The starting design was a nanobody directed at glutathione S-transferase 1 from Enterobius vermicularis.

Target sequence: MPHYKLVYFNIRALGEGIRLLFAYSGTQFEDVRISREEWPNLKPTMPFKQIPILDVDGIIIPQSAAICRYLGKQFGLVPECPIEAALVDAVFDAHKDFYTASAPYLKIVYGYIEGDKDKQLKECAIPARDKYFPGLVQFLKNADSGYLVGKKITWADIYIADHLTTIEECFPNMFDGYPKVKEFCERILEIPQLKKWIQERPKVPY

Starting nanobody: QVQLVESGGGLVQVGGSLRLSCVVSGSVERFLLIGWYRQAPGKRREMVADIFHNGRRDYAGSVKGRFTISRDNAKKTSYLQMNNVKPEDTGVYYCRLFSGGNYWGQGTQVTVSS

Predicted starting complex, target first:
Amino acid sequence: MPHYKLVYFNIRALGEGIRLLFAYSGTQFEDVRISREEWPNLKPTMPFKQIPILDVDGIIIPQSAAICRYLGKQFGLVPECPIEAALVDAVFDAHKDFYTASAPYLKIVYGYIEGDKDKQLKECAIPARDKYFPGLVQFLKNADSGYLVGKKITWADIYIADHLTTIEECFPNMFDGYPKVKEFCERILEIPQLKKWIQERPKVPY
Amino acid sequence: QVQLVESGGGLVQVGGSLRLSCVVSGSVERFLLIGWYRQAPGKRREMVADIFHNGRRDYAGSVKGRFTISRDNAKKTSYLQMNNVKPEDTGVYYCRLFSGGNYWGQGTQVTVSS
């Protein structure tokens, strides 16, 4: 069993889905949470000057998606069928596009920039949701399993359910018109190992 | 250029103690961690212990309670105190520094004899 260290900030954001993969598999890991005060000094030491990174017995894997794909393979959360594996990657890439398109809104509400949050909600976040969520509904319909792809849970189910639920905390009425997406997120996060982690984890704003 | 030089390896009897040292030479202004890793013949390199820039320590389950990592910042030296050694502790011990990437030492052999 490799020794795992996850290095990220003390927030959920791009790191929590990774933590939940460890919780789901019951795999021990060192959950390293970098403070805002430490970060300027540590940033130059990081690949691509960004976190998260995963340290696997001294081998560094940067990039949250790459970390999730690696852990997905290690924990049996990637379909063996190559087409299904590609569909997992496709739905996650669509999720990343939604996050990027929503960023003008999210950066304001998280306090990183100043701006008109009502305008950005209406012009960026809501259109991004309305582009993304119909695709999620279709993925759920096609799989007909409670999961996004195939008949077994994948790393993307866990990551997307957590991240959407986190974003929903600051996105008014995000699930309006999309009850199946809400039901999906709830179904995944009620899995016992995930529920236990969520109950016990540090309380952070996002 | 950054170089790591390990010392203190050797033969030690089961239940005995050994202290490894790692001297970091060159200019290192910032780092995340310095640590010790080991490799037995035919096995992959595994983490033993890390000490972070802020003094936090992390240990592999197999050595917790027996090994202690420490650091002397003035001497740019990291230490691994190995107590109550077991046959499975035999291997080549490597020092690691993570600063903009990994720096590795050449390794020092530890052999635990019964």

Residues are numbered sequentially along each chain, not by an antibody scheme. All structures described here, and every gain, loss or tie, came from computation and not from measurement.

The nanobody lay across several strands and a neighboring helix near the target's N terminus. In CDR1, R30 and L32 leaned on the helix at target P44 and L42, and L33 rested against target K5. CDR2 made salt bridges from D50 and D58 to target K5 and from R56 to target E30, while H53 and N54 hydrogen-bonded to target E38. In CDR3, R96 paired with target D55, and F98 sat against target I53 and I60. Framework residues Y37, R44 and M47 gathered around the target's D57 loop.

Each candidate was made from the best design at that point, called the parent sequence, and compared with it.

## Candidate 1: G100A

G100A, in CDR3, was favored by the calculation. The glycine had made a backbone-to-backbone hydrogen bond with target T45, whereas alanine only grazed target P44 and T45. The contacts did not explain the gain, though alanine may have helped by restricting a flexible loop. G100A entered the parent sequence.

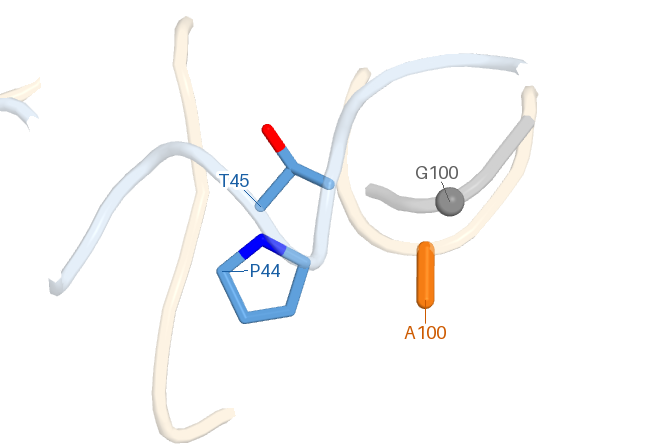
G100A beside target P44 and T45, with the old side chain in gray, the new one in orange and target residues in blue. Throughout, dashed lines are the polar contacts of just the one model drawn; the description keeps to bonds found in a majority of the models.

## Candidate 2: F98Y

The calculation strongly disfavored F98Y, also in CDR3. Phenylalanine had lain against the hydrophobic strand residues I53 and I60 of the target, and with tyrosine the complex could not be modelled reliably. The added hydroxyl may have lacked room or a polar partner there. F98 was retained.

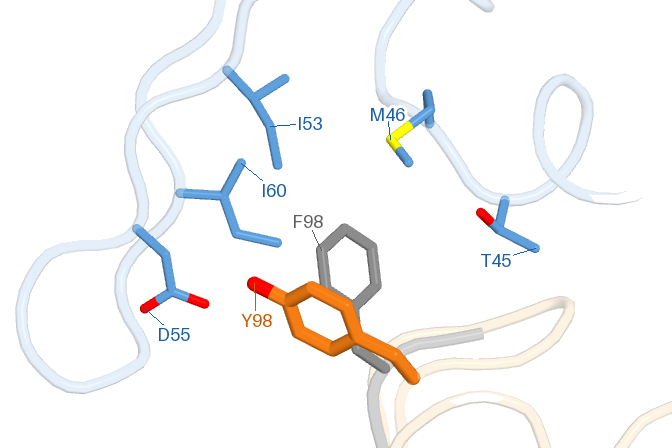
F98Y, laid onto the parent's pose, with target T45, M46, I53, D55 and I60.

## Candidate 3: R96G

R96G, near the start of CDR3, was heavily disfavored. Arginine had formed a salt bridge with target D55 and touched target G58. Glycine could supply no such charge or reach, which plausibly explains why no dependable binding arrangement emerged. The mutation was dropped.

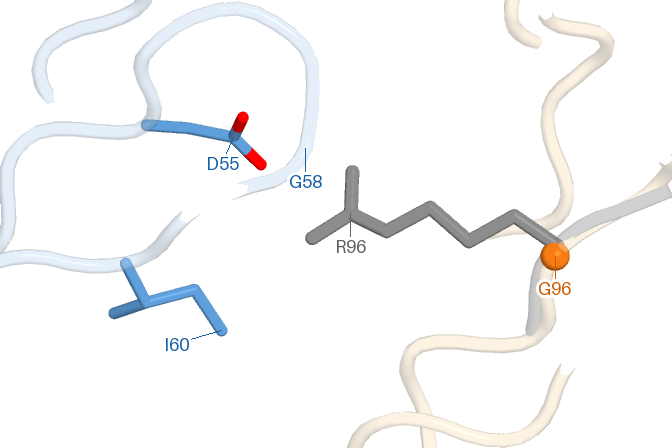
R96G, laid onto the parent's pose, with target D55, G58 and I60.

## Candidate 4: D58T

The calculation was essentially indifferent to D58T in CDR2. Aspartate had hydrogen-bonded to target H3 and paired with target K5, but it also sat close to the negative charge of target E30. Threonine gave up the H3 and K5 interactions and hydrogen-bonded to E30 instead, while binder R96 gained a hydrogen bond to the backbone of target G58. Lost attraction and relieved repulsion may have roughly cancelled. The parent sequence kept D58.

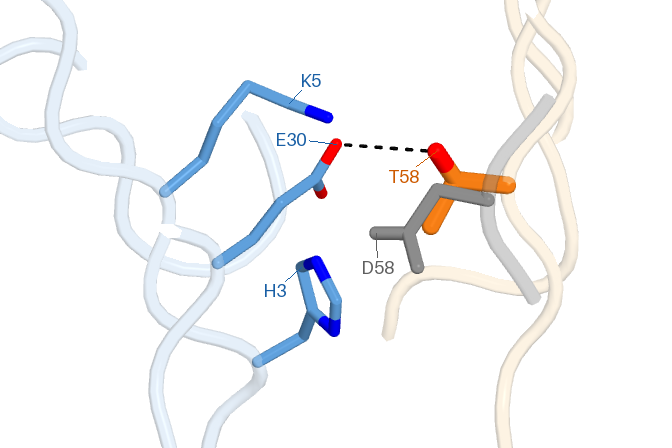
D58T with target H3, K5 and E30.

## Candidate 5: D58A/S99G

D58A/S99G, spanning CDR2 and CDR3, was disfavored. Alanine lost the aspartate's bonds to target H3 and K5 and, unlike threonine, offered target E30 no hydrogen bond. Position 99 brushed target T45 both before and after. Binder R96 again bonded to the target G58 backbone, but like charges now approached each other: binder D50 with target E30, and binder R96 with target K5. Lost polar contacts or a looser CDR3 could have been responsible, and neither mutation was kept.

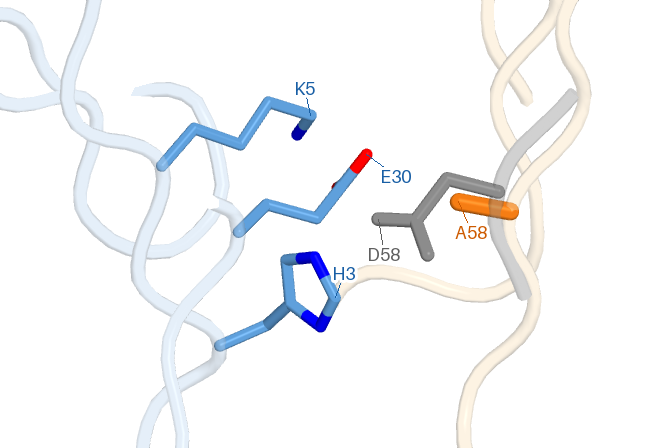
D58A with target H3, K5 and E30.

## Candidate 6: D58L/G101D

Another CDR2 and CDR3 pair, D58L/G101D, was disfavored by a wide margin. The model settled on no trustworthy complex. Leucine put a hydrophobic group where aspartate had faced target H3, K5 and E30, and G101D added a charge where glycine had just reached target T45. Either could have been harmful, and the pair was discarded.

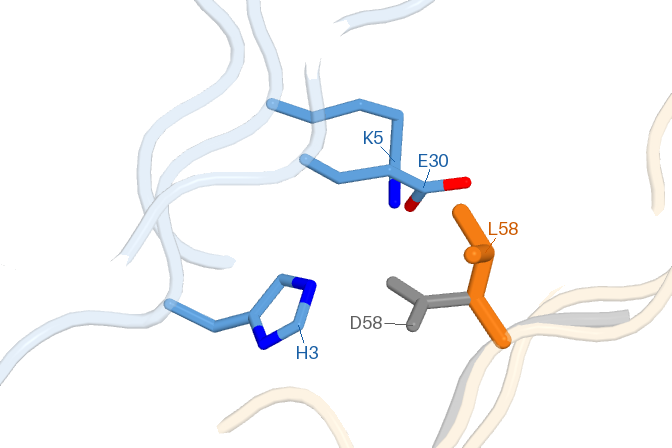
D58L, laid onto the parent's pose, with target H3, K5 and E30.

## Candidate 7: R96V

R96V in CDR3 was strongly disfavored by the calculation. As with glycine, the salt bridge to target D55 became impossible and the nanobody could not be placed with confidence. Since a short hydrophobic side chain was no substitute, arginine's length and positive charge appeared to be what mattered. R96 stayed.

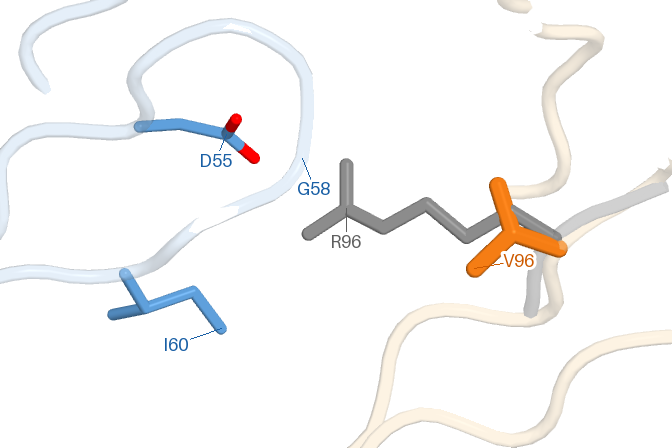
R96V, laid onto the parent's pose, with target D55, G58 and I60.

## Candidate 8: D58Y/F98L

The calculation came down heavily against D58Y/F98L. In CDR2, tyrosine lay against target E30 without the aspartate's bonds to H3 and K5. In CDR3, leucine reached target I60 but no longer I53. Binder R56 also lost its salt bridge with target E30, and binder R30 left target P44. The bulky tyrosine may have displaced R56 while leucine underfilled the hydrophobic patch, but their effects could not be separated. Neither was carried forward.

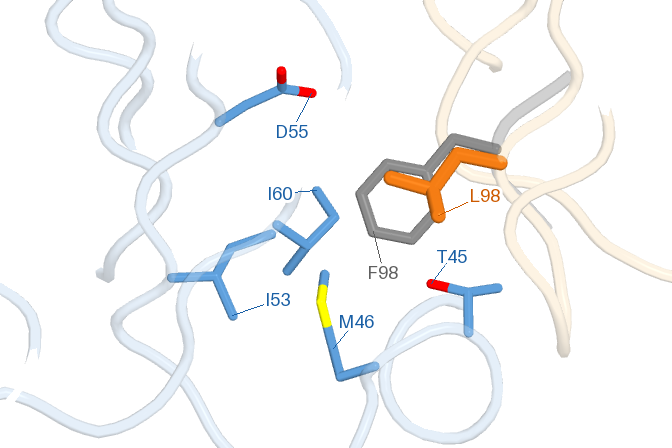
F98L with target T45, M46, I53, D55 and I60.

## Candidate 9: N54K

N54K, in CDR2, was sharply disfavored. Asparagine had only light contact with target E38 in the parent sequence. Lysine settled against that glutamate without forming a salt bridge, and neighboring binder H53 lost its packing against E38. The longer side chain may have crowded out an existing contact, so a nearby opposite charge was no guarantee of benefit. N54 remained.

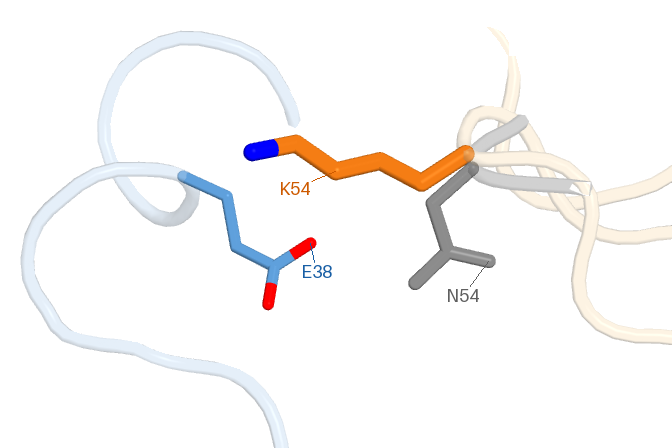
N54K with target E38.

## Candidate 10: L33V/Y59R

L33V/Y59R, in CDR1 and CDR2, was strongly disfavored. Leucine had rested against target K5, whereas the shorter valine merely skimmed target D55. Position 59 had no consistent target contact with either side chain. The salt bridge from binder D58 to target K5 disappeared, as did the contact between binder F98 and target I53. Poorer support for K5 was a plausible cause, although an indirect effect of Y59R could not be excluded. The parent sequence was unchanged.

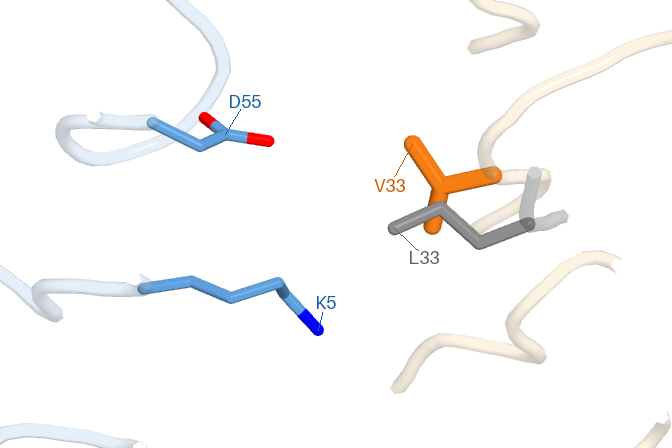
L33V with target K5 and D55.

## Candidate 11: R30H

The calculation favored R30H in CDR1. In the parent sequence, arginine had stretched along the target helix at N41 and P44, and histidine kept only the N41 contact. No added interaction accounted for the gain, though a compact ring may be easier to hold in place than a long, flexible, charged chain. R30H joined G100A in the parent sequence.

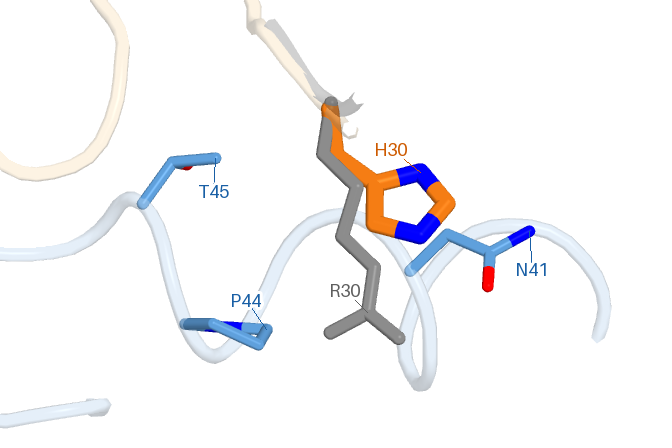
R30H with target N41, P44 and T45.

## Candidate 12: L33M/S99A

L33M/S99A, in CDR1 and CDR3, was favored. Methionine preserved leucine's contact with target K5, and alanine, like serine, touched target T45 only lightly. Binder L32 gained contact with target V7. Binder R96 traded packing against target G58 for a hydrogen bond to its backbone, while coming nearer the like charge of target K5. Flexible methionine may have let CDR1 settle more closely onto the strands, but neither mutation was tried alone. Both were carried forward.

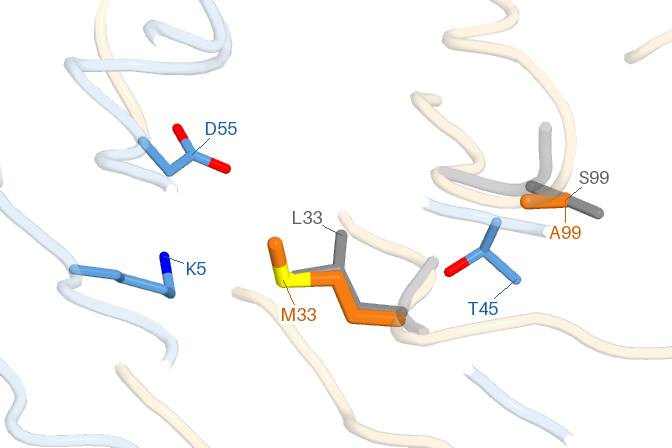
L33M/S99A with target K5, T45 and D55.

## Candidate 13: F98N

F98N in CDR3 was disfavored by a large margin. Phenylalanine had by now been in contact with target M46, I53 and I60, while asparagine made only glancing contact with target T45 and I60. Binder L32 also lost target V7. A small polar side chain probably left the hydrophobic patch poorly covered, and F98 was kept.

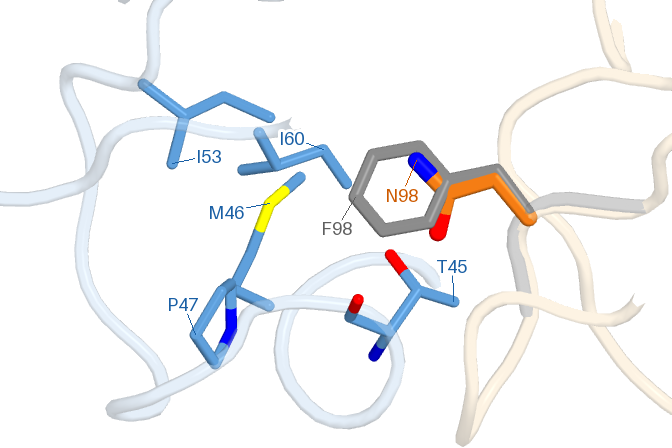
F98N with target T45, M46, P47, I53 and I60.

## Candidate 14: H30D

The calculation strongly disfavored H30D in CDR1. Histidine's firm contact with target N41 gave way to faint contacts with N41 and T45, and binder F98 lost target M46. Aspartate may have been too short to lie against the helix, and its charge found no partner. H30 stayed in the parent sequence.

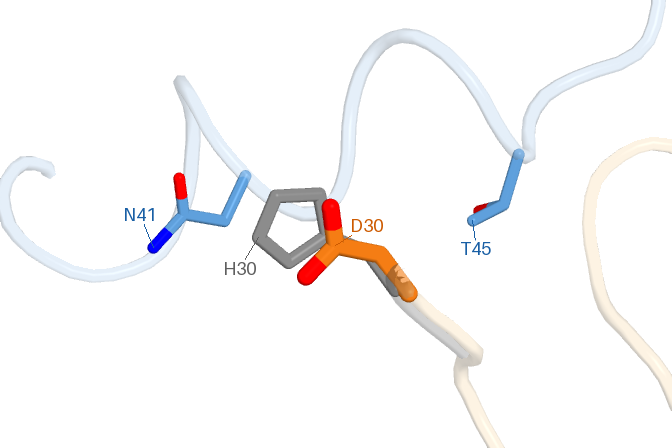
H30D with target N41 and T45.

## Candidate 15: F31Q/F98Q

F31Q/F98Q, in CDR1 and CDR3, was disfavored. Position 31 stayed in loose contact with target L42 and T45. Q98 kept target I60 and hydrogen-bonded to the T45 backbone, but lost M46 and I53. Binder H30 gained hydrogen bonds to target N41 and contact with P44, while binder L32, D50 and R56 lost packing against target V7, K5 and E30, respectively. The new hydrogen bonds apparently did not repay the lost packing, although the cost could not be assigned to one mutation. Neither was adopted.

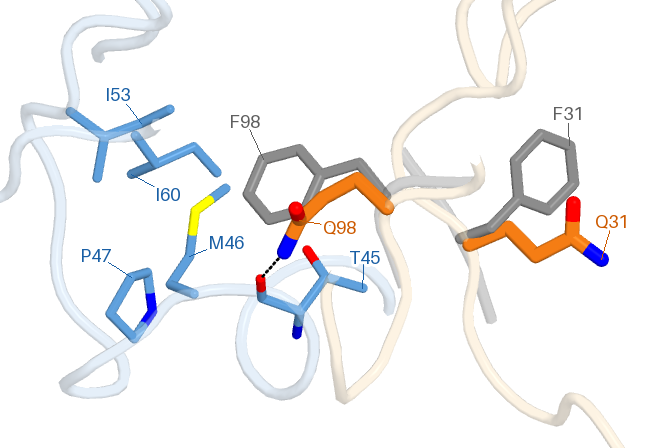
F31Q/F98Q with target T45, M46, P47, I53 and I60.

## The final design

Candidate 12 was the best overall. It carried R30H/L33M/S99A/G100A, was favored over the starting design by a large margin and had a confidently predicted interface.

Final sequence: QVQLVESGGGLVQVGGSLRLSCVVSGSVEHFLMIGWYRQAPGKRREMVADIFHNGRRDYAGSVKGRFTISRDNAKKTSYLQMNNVKPEDTGVYYCRLFAAGNYWGQGTQVTVSS

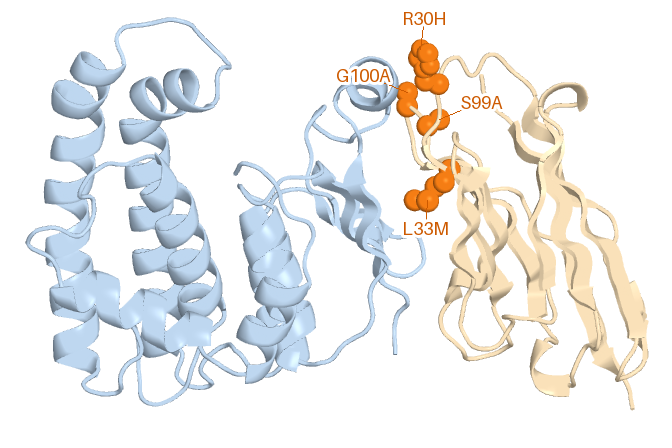
The whole final complex, with the target in pale blue, the binder in pale orange and the side chains that differ from the start as orange spheres.

## What the predictions favored for this target

The predictions favored keeping two CDR3 anchors: a long, positive R96 at target D55, and the nonpolar ring of F98 against target M46, I53 and I60. Every candidate that replaced either was disfavored, even with a change as modest as tyrosine at 98.

Around target K5 and E30, the preferred arrangement kept the salt bridges from binder D50, R56 and D58, with a long hydrophobic residue such as methionine at binder 33. Binder 58 accepted a small polar side chain, aspartate or threonine. Candidates with alanine, leucine or tyrosine there fared worse, though each carried a second mutation.

Along the target helix, the calculation preferred histidine at binder 30 to arginine or aspartate, and asparagine at binder 54 to lysine. Alanine was favored at binder 100, and at 99 in combination with M33. Binder L32, F52, H53 and the framework residues at target D57 also supported the modelled interface but were never varied. Overall, the predictions favored modest changes around intact anchors, and argued against trading hydrophobic coverage for hydrogen bonds or adding a charge that formed no salt bridge.